# Varying a minibinder against dephospho-CoA kinase

The target is dephospho-CoA kinase from Aquificota.

Target sequence: MLKVGLTGSIGTGKTTVLNLFKELGAYVISADQIVHRLLKRKDIKEKIKKEFGNVFTSEGEVDRKKLAQIVFKDEKKRKKLESIIHPEVFKELENFFKKVGEKDPDAVAVAEIPLMIETGSYKNYDLIIVVYAPEEIQIERLKKKGMKEEEILRRIRSQMPIEEKVKYADIVIKNTGSINRLKKEVENVYKKLKNLSGSC

Starting binder sequence: SDADDEALIMSLFLLTVFLYAFSLIVGSEEALRELRRLKRELAAAFEEAERTTSVGRRQARRRRAVRRELFGPGAAQ

Predicted starting complex, target first:
């Protein structure tokens, strides 16, 4: 089983590339999606409400921004949130890799982990793929999705610039053109990964 | 044990996910400094885990072997 780390920046199209790998036969997981599903569980919401109070949207979903603001400067509350979330996310990630390795020893497993390069967590993967788009394209795409420029700049400023991230990549996937060009590039990369999974 | 090493490494990945959530509160120089501090602490923990755990050392060796196969003597790209 080849363990591939996938990263990029907001607006580079990481989710599109992850889904294209899945369509080709890769096994994929996203840590952000695991947390999102976990935060929808009733038992988890109850624990969060008991510990942190009103950190919910008007629709009854966990408001990740409100929760982050509470735990940002309060180490005790941060550790409490970790104790609620970590056992379940850990179980999902462990089960994913275990099941993939048992089912398909030659699998390509692709994991998207936020801040993978900035925190050094990429070192726990066999290879790193960075999904690239120039900052101008990132901003353009996010504006078309209705994000305000102030929020776009804030999120970009909180992360390593994409031009710096690509220096850590073993493979760069450029998402600057058509979806058909991207599909062909992802397909070519997947063939490379399958050859490596068979020989390693 | 390998199980303890896996649990340590996974807890570090989970902290990485929470740092992503913290990016939503970066609106001042104080918040940005704290975010950078937490990233550095987490990076130091991953580096320490790589050196001091059997799982981390095994992964580092495997990573070098895979990269050698990808970039080997004939792979000057």
């Amino acid at each position: 089983m080849l363990k591939v780390g996938l990263t990029g920046s907001i607006g580079t199209g990481k989710t599109t590339v992850l889904n294209l790998f899945k369509e080709l036969g890769a096994y994929v997981i996203s840590a952000d999606q695991i947390v999102h599903r976990l935060l929808k569980r009733k038992d988890i919401k109850e624990k969060i409400k008991k510990e942190f109070g009103n950190v919910f949207t008007s629709e009854g979903e966990v408001d990740r921004k409100k929760l982050a603001q509470i735990v940002f400067k309060d180490e005790k509350k941060r550790k409490k949130l970790e104790s609620i979330i970590h056992p379940e996310v850990f179980k999902e990630l462990e089960n994913f890799f275990k099941k993939v390795g048992e089912k398909d020893p030659d699998a390509v497993a692709v994991a998207e982990i936020p801040l993978m390069i900035e925190t050094g967590s990429y070192k726990n993967y066999d290879l790193i793929i960075v999904v690239y788009a120039p900052e101008e394209i990132q901003i353009e795409r996010l504006k078309k999705k209705g994000m305000k420029e102030e929020e776009i700049l804030r999120r970009i400023r909180s992360q390593m610039p994409i031009e710096e991230k690509v220096k850590y990549a073993d493979i760069v996937i450029k998402n600057t053109g058509s979806i058909n060009r991207l599909k062909k590039e992802v397909e070519n990369v997947y063939k490379k990964l399958k050859n490596l999974s068979g020989s390693c | 044990s390998d199980a303890d090493d896996e649990a340590l490494i996974m807890s570090l990945f989970l902290l990485t996910v929470f740092l992503y959530a913290f990016s939503l509160i970066v609106g001042s120089e104080e918040a940005l400094r704290e975010l950078r501090r937490l990233k550095r602490e987490l990076a130091a923990a991953f580096e320490e885990a790589e050196r001091t755990t059997s799982v981390g050392r095994r992964q580092a060796r495997r990573r070098r072997a895979v990269r050698r196969e990808l970039f080997g003597p004939g792979a000057a790209q």

All structures and effects on binding here are computed rather than measured, and each outcome reflects how a structure prediction model judges the interface.

## Trial 1

Q: What does V66I, adding one carbon in the binder's third helix, do?

A: It is predicted to be neutral and is not kept. Like valine, isoleucine rests against the target's Leu2, Asp126 and Leu127. It also reaches target Cys200, with no evident benefit.

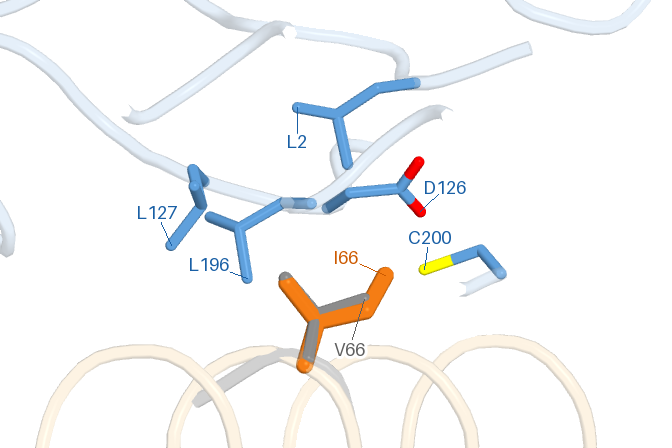
V66I, with the old side chain gray, the new one orange, and target Leu2, Asp126, Leu127 and Cys200 blue. Dashes in these pictures mark polar contacts in a single prediction; a bond that most other predictions lack is treated as absent in the text.

## Trial 2

Q: How does A31D/E47D, placing two aspartates in the second helix, fare?

A: It ranks higher and becomes the working design. Binder Ala31 has no stable partner, whereas Asp31 forms a salt bridge with target Lys73. Binder Glu47 only grazes target Lys123, whereas the shorter Asp47 bridges to it. Charge pairing plausibly helps, but neither change can be credited alone.

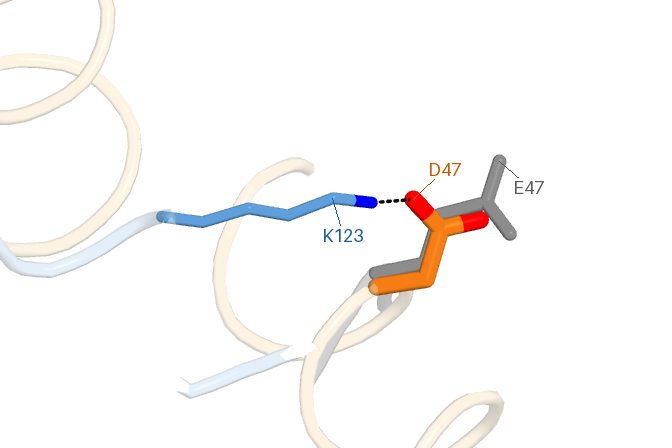
E47D beside target Lys123.

## Trial 3

Q: What happens when L32N makes a second-helix position polar?

A: The change is predicted to be tolerated, without gain, so Leu32 stays. Leucine lies against target Arg157 and Ser158, while asparagine merely brushes Ser158. That packing seems to contribute little.

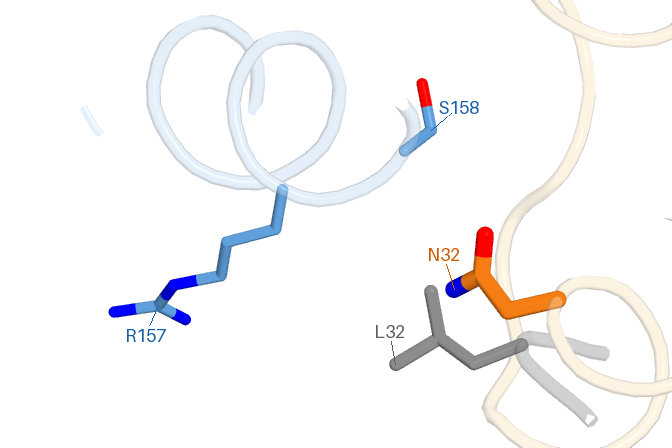
L32N with target Arg157 and Ser158.

## Trial 4

Q: Does removing a second-helix charge with K39Q matter?

A: It ranks about level and is set aside. Glutamine keeps lysine's contact with target Glu118 but gives up target Leu115 and a hydrogen bond to the Ser158 backbone. Both the charge and that bond appear dispensable.

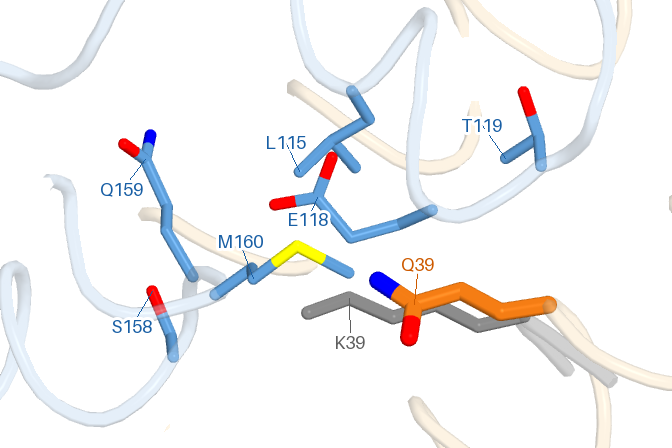
K39Q near target Leu115, Glu118 and Ser158.

## Trial 5

Q: What follows from L14A, which shortens a first-helix side chain?

A: The variant ranks far higher and becomes the working design. Leucine touches target His86 and Val89; alanine, though smaller, touches both and Phe90 too. Nearby, binder Ser11 gains hydrogen bonds to target His86, although a few contacts elsewhere disappear. A likely reading is that leucine crowds this patch and alanine lets the helix settle closer.

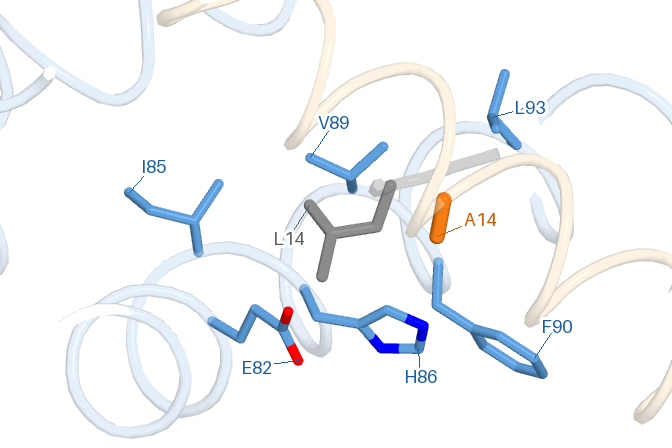
L14A among target His86, Val89 and Phe90.

## Trial 6

Q: How about A14T/L70Y, bringing larger, hydroxyl-bearing residues into the first and third helices?

A: The pair is computed to be unfavorable and is dropped. Threonine loses alanine's contact with target Phe90. Tyrosine retains leucine's target partners, Leu127, Ile171 and Leu196, and adds Lys192. Renewed crowding at binder position 14 would fit the previous trial, but the tyrosine could also be responsible.

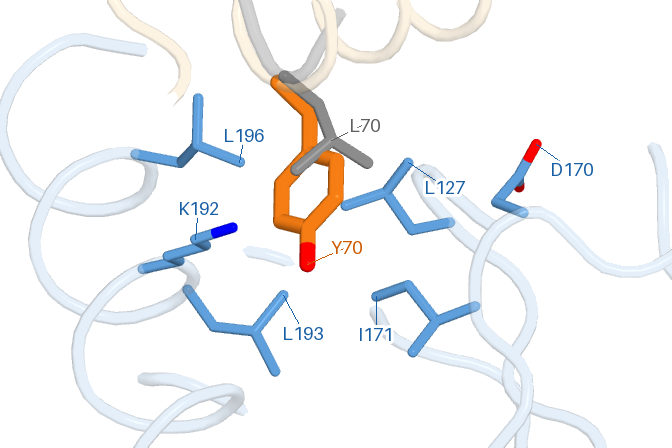
L70Y with target Leu127, Ile171, Lys192 and Leu196.

## Trial 7

Q: What does a large aromatic side chain, L24W, do in the first helix?

A: It is predicted to be neutral, and Leu24 remains. Both residues touch target Arg155, but tryptophan trades target Gln159 for Arg64, which binder Ile25 stops touching. The bulk seems only to redistribute contacts.

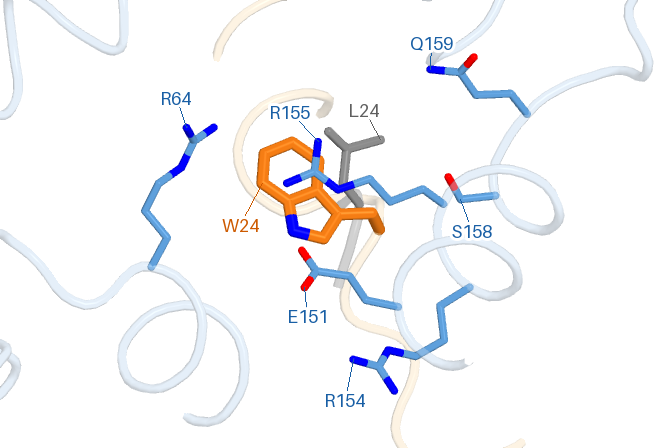
L24W near target Arg64, Arg155 and Gln159.

## Trial 8

Q: And a polar residue at the same position, L24Q?

A: This is predicted to be harmless but is not adopted. Leucine's packing against target Arg155 and Gln159 gives way to glancing contacts with Asp32, Arg64 and Arg155. Three quite different side chains rank alike, suggesting a permissive position.

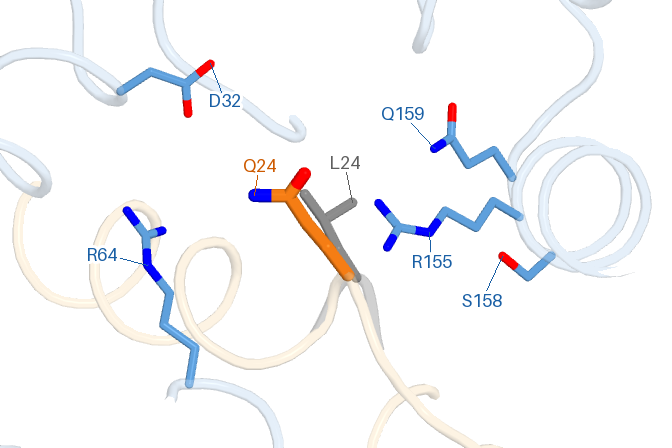
L24Q near target Asp32, Arg64 and Arg155.

## Trial 9

Q: How does V66I in the third helix fare now that the working design carries L14A/A31D/E47D?

A: Again the ranking hardly moves, and Val66 stays. Isoleucine once more adds target Cys200 to valine's contacts, a reminder that touching more of the target need not improve a design.

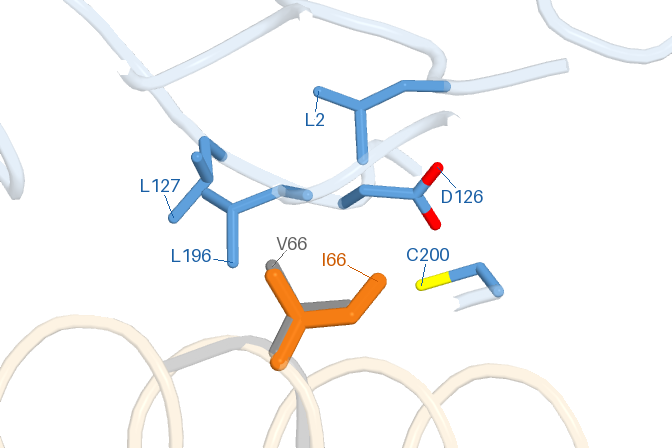
V66I with target Leu2, Asp126, Leu127 and Cys200.

## Trial 10

Q: What is the effect of A21V, a branched replacement in the first helix?

A: It is predicted to be tolerated, leaving the working design as it is. Valine meets target Val35 as alanine does, but the backbone hydrogen bond to target Arg64 is lost. Neighboring contacts shift, with gains and losses that may cancel.

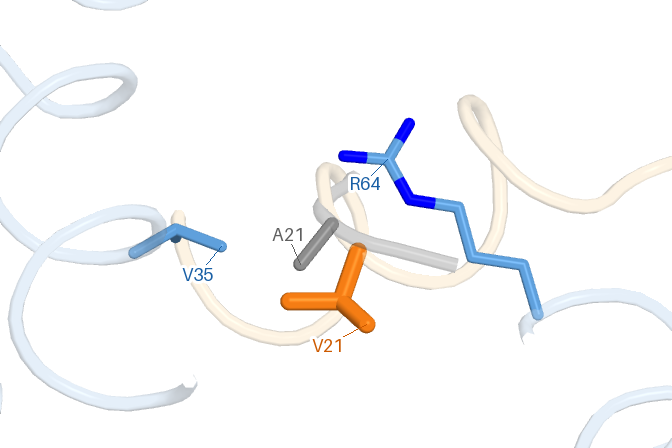
A21V beside target Val35 and Arg64.

## Trial 11

Q: Back in the second helix, what does L32T do?

A: It is predicted to be deleterious and is rejected. Leucine by now only skims target Ser158, and threonine has no lasting contact. So small a loss hardly explains the result, especially given the neutral asparagine earlier. Threonine branches next to the backbone and suits helices poorly, so it may shift the binder, whose Phe13, Leu15 and Leu19 all lose contacts.

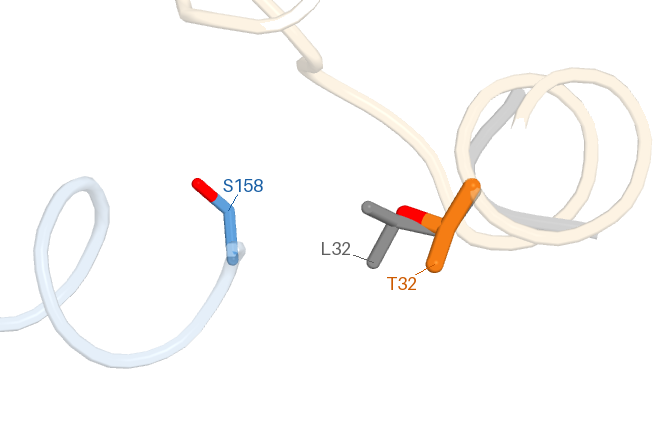
L32T near target Ser158.

## Trial 12

Q: How does F18G/K39Q, removing a first-helix ring and a second-helix charge, compare?

A: It ranks lower, and neither change is kept. Binder Phe18 nestles among target Arg78, Leu81, Glu82 and Ile85, while glycine holds none of them. Binder Gln39 touches target Glu118 in place of Leu115 and Ser158. Since K39Q alone is neutral on an earlier design, F18G is the likelier cause, through lost packing or a more flexible helix.

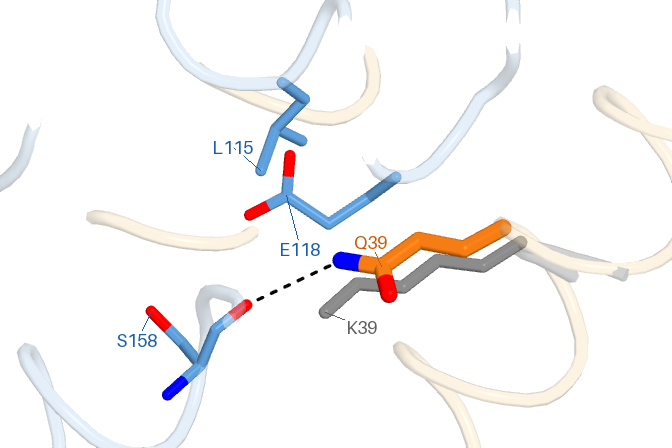
K39Q with target Leu115, Glu118 and Ser158.

## Trial 13

Q: What comes of L15R/Y20L, both in the first helix?

A: The combination is predicted to be harmful and is discarded. Binder Arg15 turns leucine's packing against target Glu82 into a salt bridge and still touches His86. Binder Leu20 keeps tyrosine's contact with target Pro114 but loses Leu115. The new bridge may not repay the lost packing, though the two effects cannot be separated.

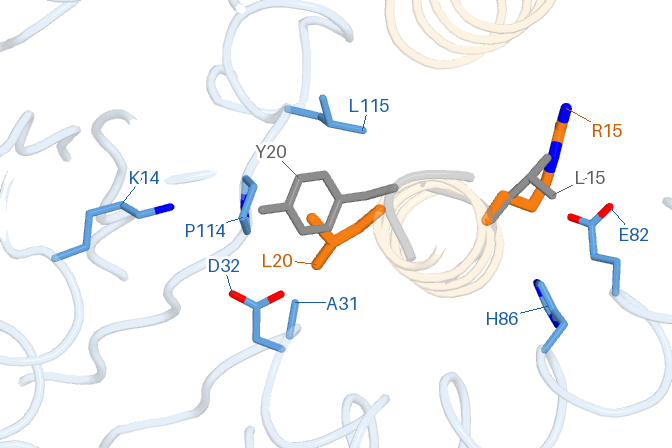
L15R/Y20L with target Glu82, His86, Pro114 and Leu115.

## Trial 14

Q: Does R37K, exchanging positive residues in the second helix, make a difference?

A: It is predicted to be neutral, so Arg37 stays. The arginine sits near the like charge of target Arg78, while lysine has no settled contact. Any relief from repulsion may be small, or offset by binder Lys39 losing its hydrogen bond to target Ser158.

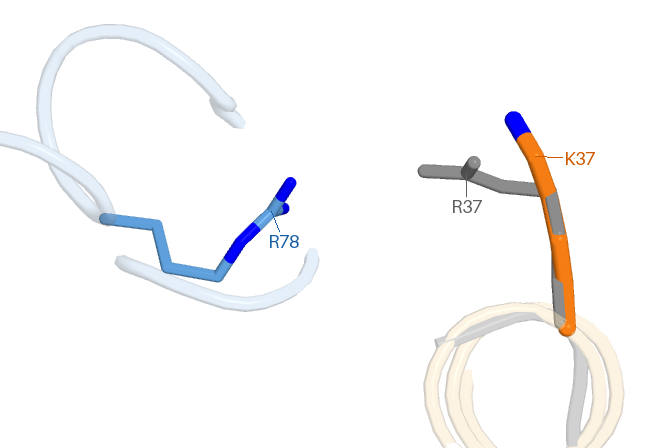
R37K beside target Arg78.

## Trial 15

Q: How does the third helix respond to Q59S/L70I?

A: The pair is predicted to be damaging and is not carried forward. Serine lacks glutamine's hydrogen bonds to target Lys3 and Asp126. Isoleucine keeps target Leu196 but loses Leu127 and Ile171. Shorter reach at one position, altered branching at the other, or both could be responsible.

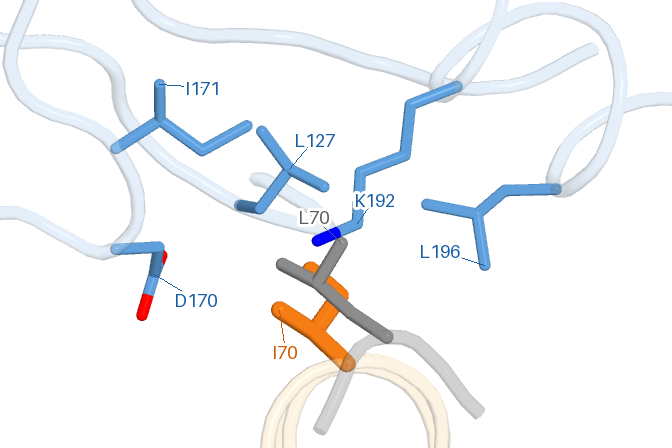
L70I with target Leu127, Ile171 and Leu196.

## Trial 16

Q: What happens when F22L replaces a first-helix ring with a smaller hydrophobic group?

A: The change is computed to be favorable and joins the working design. Phenylalanine contacts target Arg64, Leu67, Ala68 and Leu81, whereas leucine meets Phe72 and Arg78. Binder Ile25 now reaches target Leu67 and Phe72, although binder Ala21 loses its hydrogen bond to target Arg64. The smaller side chain may let this end of the helix fit more comfortably.

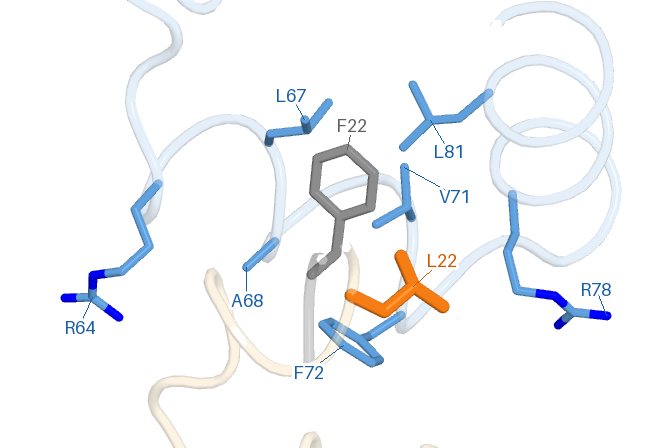
F22L among target Arg64, Leu67, Ala68, Phe72, Arg78 and Leu81.

## The resulting design

The best design carries L14A/F22L/A31D/E47D. It ranks far higher than the start, and its interface is predicted with confidence.

Final sequence: SDADDEALIMSLFALTVFLYALSLIVGSEEDLRELRRLKRELAAAFDEAERTTSVGRRQARRRRAVRRELFGPGAAQ

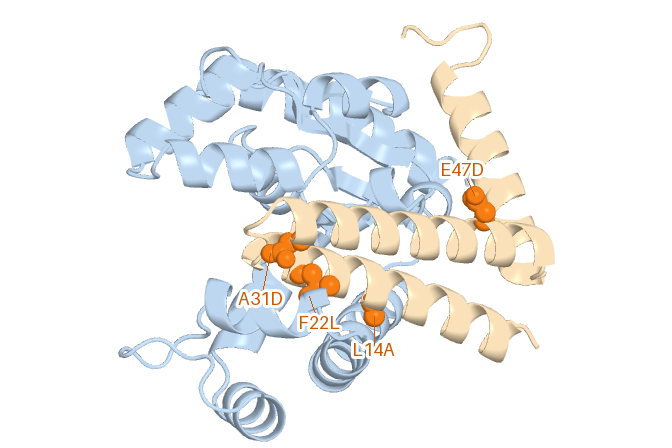
The final complex, with the target pale blue, the binder pale orange, and side chains that differ from the start as orange spheres.

## What this target wants from a binder

The predictions favor a largely hydrophobic first helix with carefully sized side chains. The clearest preferences are alanine at binder position 14, facing target His86, Val89 and Phe90, and leucine over phenylalanine at position 22, facing target Phe72 and Arg78. Paired changes suggest, less firmly, keeping binder Phe18 against target Leu81 and Ile85, Leu15 against target Glu82, and Tyr20 against target Pro114 and Leu115.

In the second helix, the predictions favor binder Asp31 and Asp47 as a pair. In the final model Asp47 bridges to target Lys123, while Asp31 lies against target Phe72 without its earlier salt bridge. In the third helix, again judging from paired changes, they favor binder Gln59 hydrogen bonding to target Lys3 and Asp126, and binder Leu70 against target Leu127, Ile171 and Leu196.

Binder positions 21, 24, 37, 39 and 66 accept the replacements tried, without predicted gain. The predictions argue against bulk at position 14, threonine at 32, and probably glycine at 18. Throughout, fit appears to matter more than the number of target residues a side chain touches.